# Tuning a nanobody against a Caulacanthus protein

The surface this nanobody covers is built mostly from β-strands, with exposed hydrophobic side chains lying among histidine, threonine and positively charged residues. It belongs to the target, a putative single-stranded DNA binding protein from Caulacanthus.

Target sequence: MNVFIVTCKIISQPRLLRYKKKPLTTVIVLLYNNKTDKPLYHVTASARGKLGAELFHLYKQGDLVIVEGTIEIKKEKIYLNSSYPKNVKTINLKIITIHPTHHILEFKT

Starting nanobody: QVQLVESGGGLVQPGGSLRLSCAASGFDIYYLEMYWVRQAPGKGPEWLSHMEEYDGTTKYTDSVKGRFTISRDNAKNTLYLQMNSLKPDDTAVYYCVALGLFSPPRIYWGQGTQVTVSS

Here is the predicted structure of the unmutated complex.
């Protein structure tokens, strides 16, 4: 199991997919590559339980955060329409911890 | 969330040119795989061209290669299809389609714009 620490920019509104029993929040993040000028990648990041509630309530699009997490890669066939299949690979960053890179929560306006 | 609106269709004579636009909102198209698809009356959809996210690598089906050019303007969040040397067989409704490789993947369709090539 590989754990990564990575700087991310939140580029979508967090979405709460399960509220009552085990909150699950997802968000699209942009990963920074500090070693090169190559384009950044986007992935879906997810958080469960208390952290999921925290992600949903305390973070927003535009926030720059530091995430500790694990990568899950899923290969699947999707249909762009009923007769046009496409094999795709999606990446999910499962969040273990999340921290703001500055105290943006202190300046809620 | 992602919304796509095509424009620029119309009536054109054989050999003519049209430029289609697809204005996107709700997400930056830089991060999306973008497609042009057409559907002629009584036919199934034909996937003409696409542009990959990020570097914008383009691909074309053989029937339009050399005549059609896909491009984007990231600052305007708009995808384009330049169509040259139009033939009556190009008559169809043209759709802009976006694929977001999210978890789960999401597919977004525009409403379509009519292109008619006739004398």
């Amino acid at each position: 199991m590989n754990v990564f620490i990575v700087t991310c920019k939140i580029i979508s509104q967090p979405r709460l997919l399960r509220y009552k029993k085990k909150p699950l929040t997802t968000v699209i993040v942009l990963l920074y590559n500090n070693k090169t000028d190559k384009p950044l990648y986007h992935v879906t990041a997810s958080a469960r339980g208390k952290l999921g509630a925290e992600l949903f309530h305390l973070y927003k699009q535009g926030d720059l955060v530091i995430v500790e997490g694990t990568i899950e890669i899923k290969k699947e066939k999707i249909y762009l329409n009923s007769s046009y299949p496409k094999n795709v690979k999606t990446i999910n960053l499962k969040i273990i911890t999340i921290h703001p890179t500055h105290h943006i929560l202190e300046f809620k306006t | 969330q992602v919304q796509l609106v095509e424009s620029g269709g119309g009536l054109v004579q054989p050999g003519g040119s049209l430029r289609l636009s697809c204005a996107a909102s709700g997400f930056d198209i830089y991060y999306l795989e973008m497609y042009w698809v057409r559907q002629a009356p009584g036919k199934g959809p034909e996937w003409l061209s696409h542009m990959e996210e990020y570097d914008g690598t383009t691909k074309y089906t053989d029937s339009v290669k050399g005549r059609f050019t896909i491009s984007r303007d990231n600052a305007k969040n708009t995808l384009y299809l330049q169509m040259n040397s139009l033939k009556p067989d190009d008559t169809a409704v043209y759709y802009c389609v976006a694929l977001g490789l999210f978890s789960p993947p999401r597919i977004y369709w525009g409403q379509g714009t009519q292109v008619t090539v006739s004398s």

Residues are numbered sequentially along each chain, not by an antibody scheme. The binder's CDR1 and CDR2 reach the area around target I11, I28, L30 and H42, while CDR3 runs from there to target I78, L80 and K86. All structures and changes in binding described here are computational predictions, not experimental observations.

Each mutant is made from the working design, the best one so far, and compared with it.

## 1. Y35L/F102Y

Binder Y35 rests on target L80 and hydrogen-bonds to K86, while binder F102 lies against target I28 and H42. The mutant ranks far worse and cannot be placed reliably on the target. Leucine cannot make the side-chain hydrogen bond, and tyrosine adds a hydroxyl at a largely nonpolar contact, so either swap could be responsible.

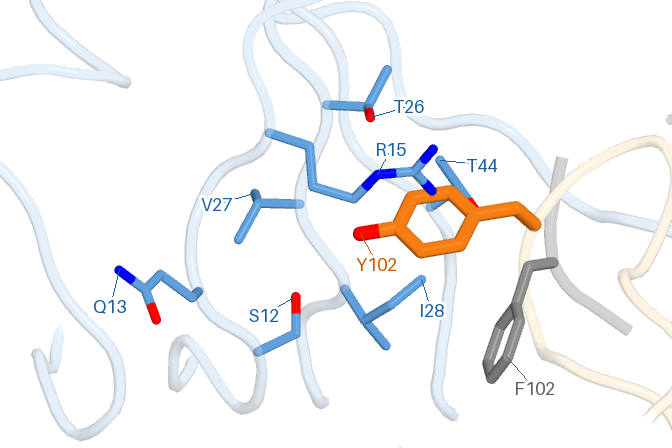
F102Y near target R15, T26, I28 and T44, with the old side chain in gray, the new one in orange and target residues in blue. The close-ups each come from a single predicted structure, whose polar contacts are dashed; the text goes by what most predictions agree on, which may be fewer bonds.

## 2. Y30L/F102S

Binder Y30 has no consistent partner on the target, whereas F102 covers target I28 and H42. Predicted affinity is far lower, and the binding geometry becomes uncertain. Trading a large contacting ring for a small polar serine is the likelier cause, though the swaps are not separated.

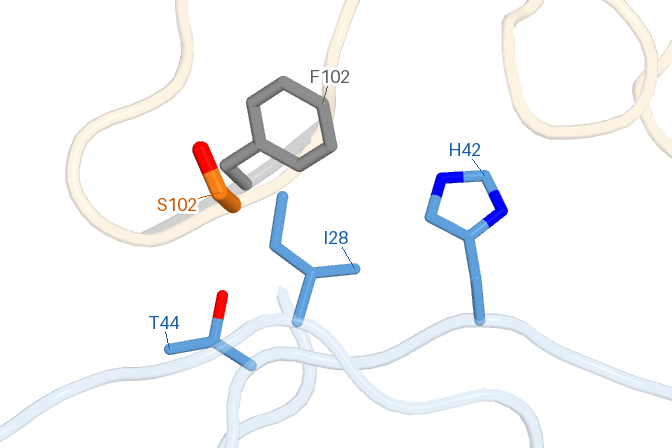
F102S beside target I28, H42 and T44.

## 3. Y31H

Binder Y31 nestles among target I11, L30 and H42. The mutant ranks about the same, so the working design keeps tyrosine. Histidine touches the same residues and adds a backbone hydrogen bond to target H42, suggesting that another flat, polar ring can fill this role.

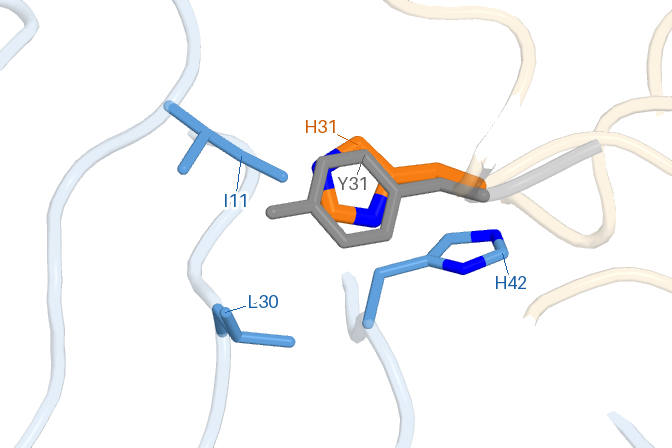
Y31H among target I11, L30 and H42.

## 4. Y30I/E33D

Binder Y30 makes no lasting contact, but E33 forms a salt bridge with target K86. The pair underperforms badly in silico and yields no dependable pose. Aspartate keeps the charge but is one methylene shorter, so it may not reach the lysine. An effect of Y30I on the loop is also possible.

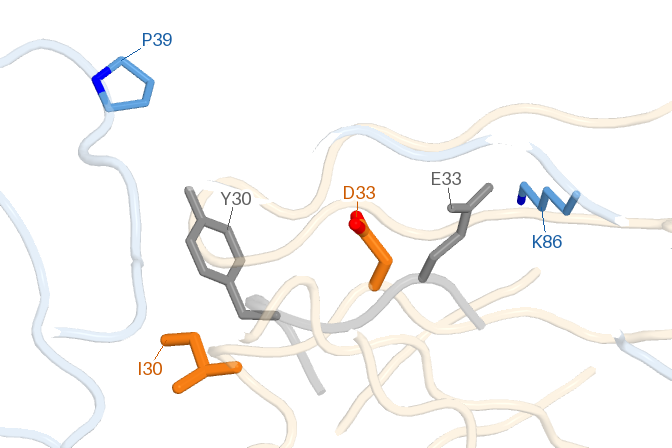
Y30I/E33D with target P39 and K86.

## 5. E53L

Binder E53, in CDR2, does not engage the target steadily. This mutant is superior by the score, and E53L enters the working design. The leucine leans against target H42, probably supplying useful nonpolar contact where the glutamate would favor water.

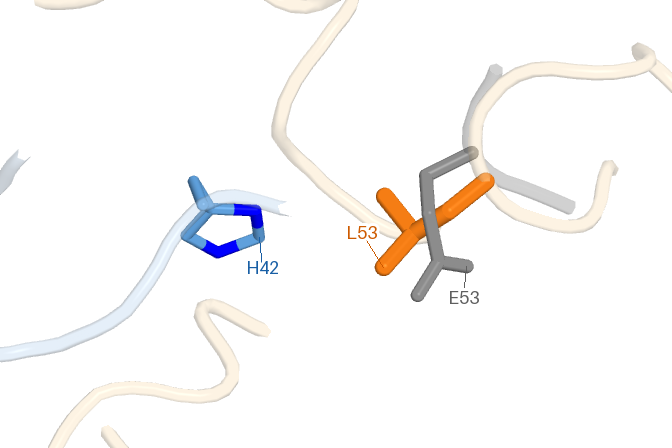
E53L next to target H42.

## 6. E33S

Binder E33, the salt-bridge partner of target K86, now changes alone. Predicted affinity is much lower. Serine finds no stable partner, binder Y31 loses target L30 and its backbone hydrogen bond to H42, and binder Y35 leaves target L80. Meanwhile, binder framework residue P45 meets target L80, N81 and Y84. Such scattered changes suggest that the salt bridge helps set the orientation of the whole nanobody.

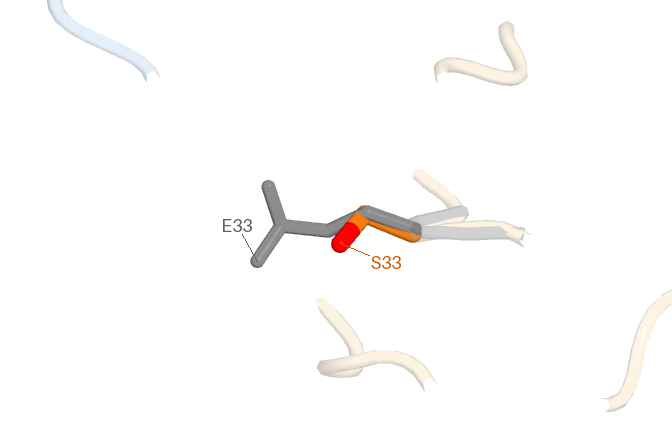
E33S, with the old binder laid onto the new pose and no target residue near enough to draw.

## 7. S103A/I107V

Binder S103 touches target T44 and makes a backbone hydrogen bond to it, while binder I107 contacts target L80. The mutant outperforms the working design in silico, and both swaps are carried forward. The new residues keep the same contacts, including the hydrogen bond, which needs no serine hydroxyl. The contacts therefore do not explain the gain, and neither swap can be credited alone.

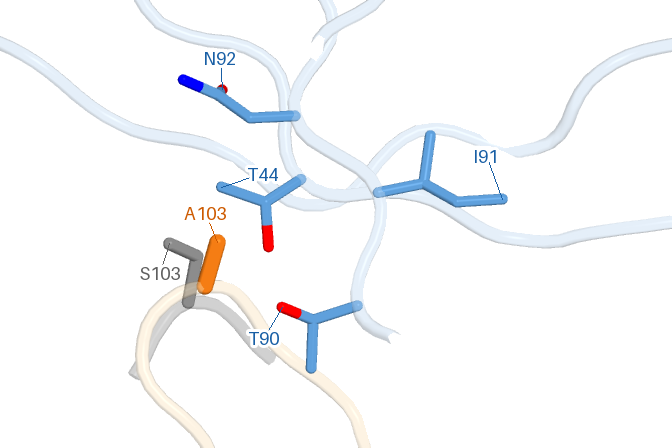
S103A with target T44, T90, I91 and N92.

## 8. Y54T/P105H

Binder Y54 lies against target Y41 and hydrogen-bonds to the backbone and side chain of target H42. Binder P105 sits on target E76, I78 and T90. The mutant is far inferior by the score, with no trustworthy pose. Threonine may be too short to replace tyrosine, and histidine may crowd the proline's site or loosen CDR3.

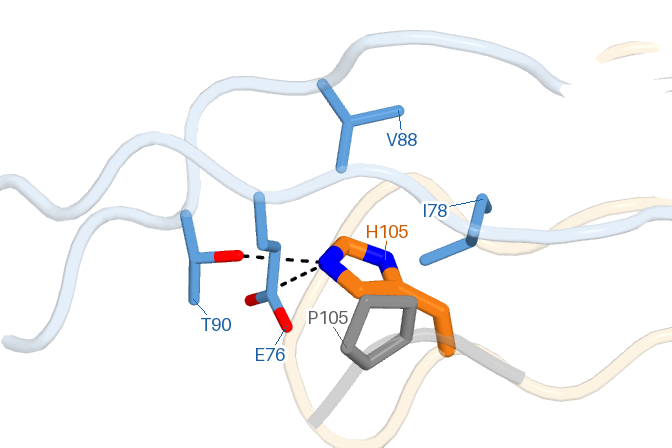
P105H facing target E76, I78, V88 and T90.

## 9. Y31I/Y35M

In the working design, Y31 contacts target I11, L30 and H42, with a backbone hydrogen bond to the last. Binder Y35 touches target L80 and Y84 and hydrogen-bonds to K86. The mutant ranks much worse. Binder I31 retains only its packing with target H42, and binder M35 only target L80. Binder W47 and L99 also lose target N81 and L80, respectively. Hydrophobicity alone seems not to replace a ring at one or both sites.

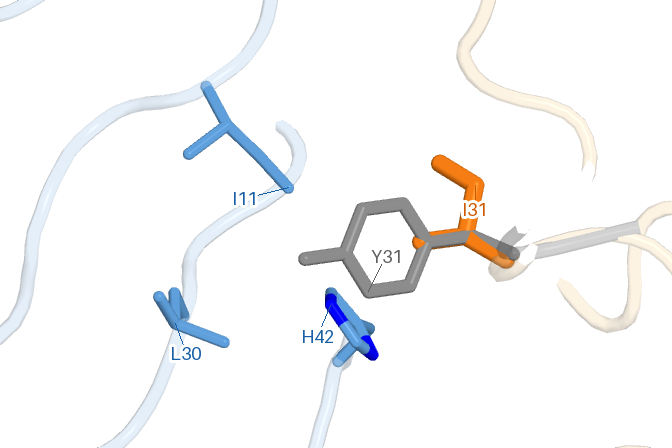
Y31I with target I11, L30 and H42.

## 10. Y35Q

This swap isolates binder Y35, which engages target L80, Y84 and K86. Predicted affinity is far lower. Glutamine only grazes target L80 and K86, and binder L99 again loses target L80. Although glutamine can form hydrogen bonds, it probably lacks the broad, rigid surface that fills this spot and supports neighboring contacts.

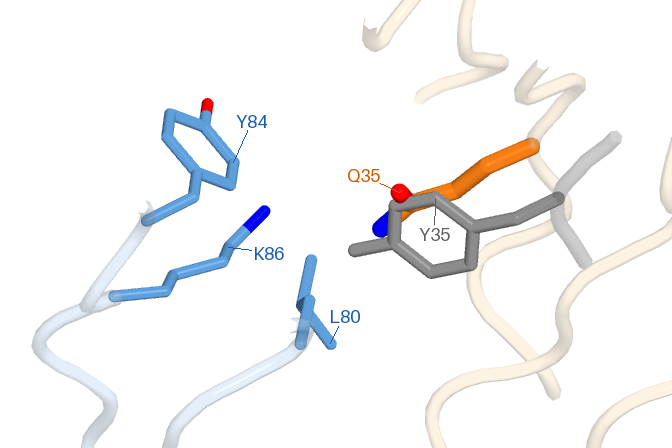
Y35Q near target L80, Y84 and K86.

## 11. V107D

Binder V107 sits against target L80. The mutant underperforms by a wide margin in silico. Aspartate still touches that leucine and gains a hydrogen bond to the backbone of target N81, while binder P45 reaches target Y84. However, binder E33 loses its salt bridge, and binder Y35 and W47 lose target L80 and N81, respectively. A charge beside the leucine may shift the interface, costing more than a new hydrogen bond repays.

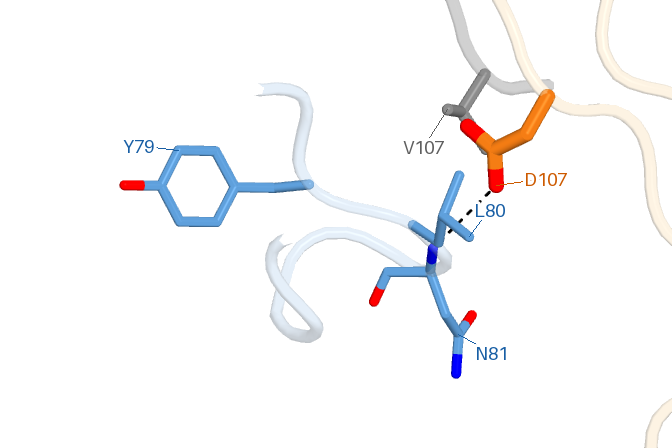
V107D alongside target Y79, L80 and N81.

## 12. Y31S/A103S

Binder Y31 spans target I11, L30 and H42, and binder A103 holds target T44 through packing and a backbone hydrogen bond. The mutant ranks far worse, and its placement is unresolved. Serine at 103 is compatible with the interface in earlier designs, so suspicion falls mainly on the missing ring at 31, though that swap is not tested alone.

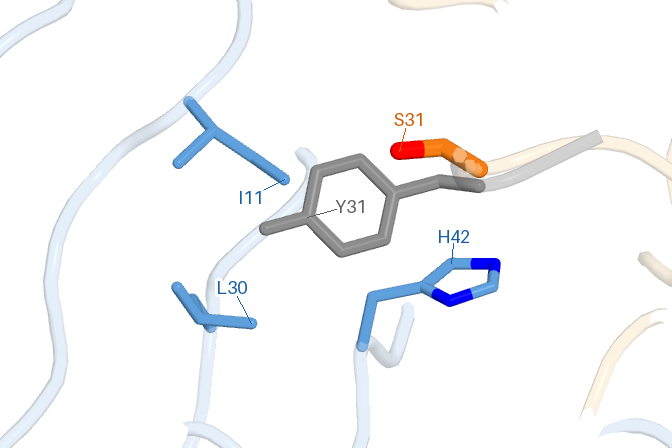
Y31S with target I11, L30 and H42, the mutant laid onto the earlier design's pose.

## 13. Y31F/Y54F

Both swaps remove a hydroxyl. Binder Y31 contacts target I11, L30 and H42, while binder Y54 touches target Y41 and hydrogen-bonds to H42. The result is greatly inferior by the score. Binder F31 touches only target H42, binder F54 has no persistent contact, and binder F102 loses target H42. Polar groups on one or both rings probably help seat these loops, with the hydrogen bonds of Y54 a plausible contributor.

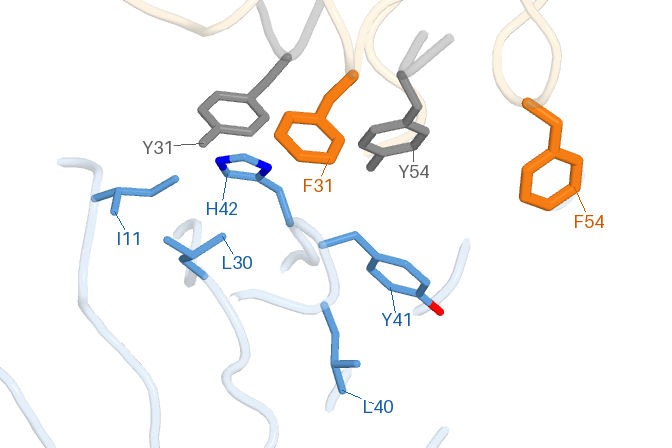
Y31F/Y54F with target I11, L30, L40, Y41 and H42.

## 14. T57D/R106E

Binder T57 has no regular target contact, and R106 sits close to the likewise positive target R15. Predicted affinity is higher, and both swaps join the working design. Binder E106 forms a salt bridge with target R15, while binder D57 remains unengaged. Binder Y54 regains packing against target H42, and binder Y35 loses its hydrogen bond to target K86. Turning repulsion into attraction is the likeliest explanation, although T57D may contribute.

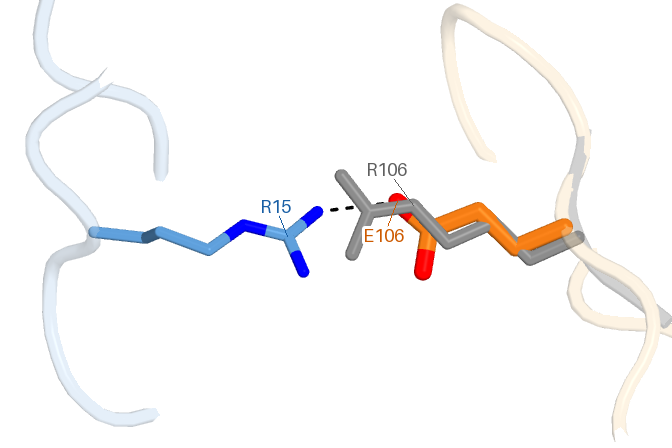
R106E opposite target R15.

## 15. F102I

Binder F102 bridges target I28 and H42. The mutant ranks worse. Isoleucine keeps target I28 but loses H42, and the return of the hydrogen bond from binder Y35 to target K86 does not compensate. The phenyl ring's reach and flat face seem better suited to covering both residues.

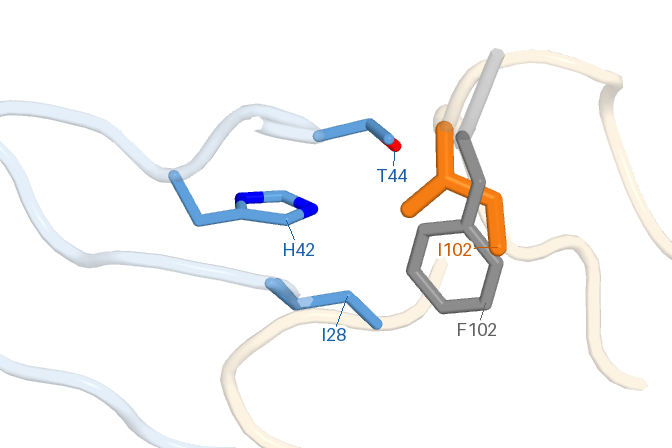
F102I near target I28, H42 and T44.

## 16. F102L/V107T

Binder F102 contacts target I28 and H42, and binder V107 contacts target L80. The mutant underperforms severely in silico, leaving no reliable geometry to inspect. Leucine may cover less surface than the ring, and threonine brings a hydroxyl to a hydrophobic contact, but their effects cannot be separated.

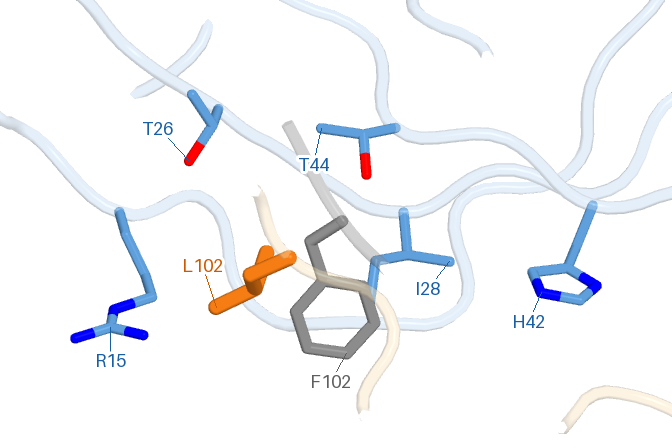
F102L with target R15, T26, I28, H42 and T44.

## The final design and what the target wants

The best design overall is mutant 14, which carries E53L/T57D/S103A/R106E/I107V and ranks far better than the start. Its interface is predicted with confidence.

Final nanobody: QVQLVESGGGLVQPGGSLRLSCAASGFDIYYLEMYWVRQAPGKGPEWLSHMELYDGDTKYTDSVKGRFTISRDNAKNTLYLQMNSLKPDDTAVYYCVALGLFAPPEVYWGQGTQVTVSS

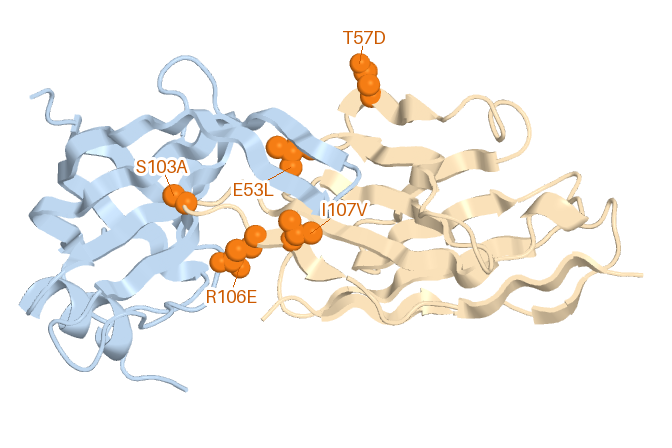
The whole final complex, with the target in pale blue, the binder in pale orange and side chains that differ from the start as orange spheres.

Around target I11, I28, L30 and H42, the predictions favor rings on the binder: tyrosine or histidine at 31, phenylalanine at 102 and probably tyrosine at 54, which is only changed in pairs. Leucine at binder position 53 adds nonpolar contact to this cluster.

Around target L80, they favor tyrosine at binder position 35 and a compact hydrophobic residue such as valine at 107. The ring of Y35 seems to matter more than its hydrogen bond, which the final design lacks. Alanine at binder position 103 preserves the backbone hydrogen bond to target T44. Binder F27, W47, L99, L101, P105 and W109 also line the interface, but none is tested alone.

The target's positive charges are best met by glutamates, with binder E33 facing target K86 and binder E106 facing target R15. On the binder, the predictions argue against shortening residue 33, replacing the contacting rings with small or aliphatic side chains, removing the hydroxyls at 31 and 54 together, or placing a negative charge against target L80 or a positive one beside target R15.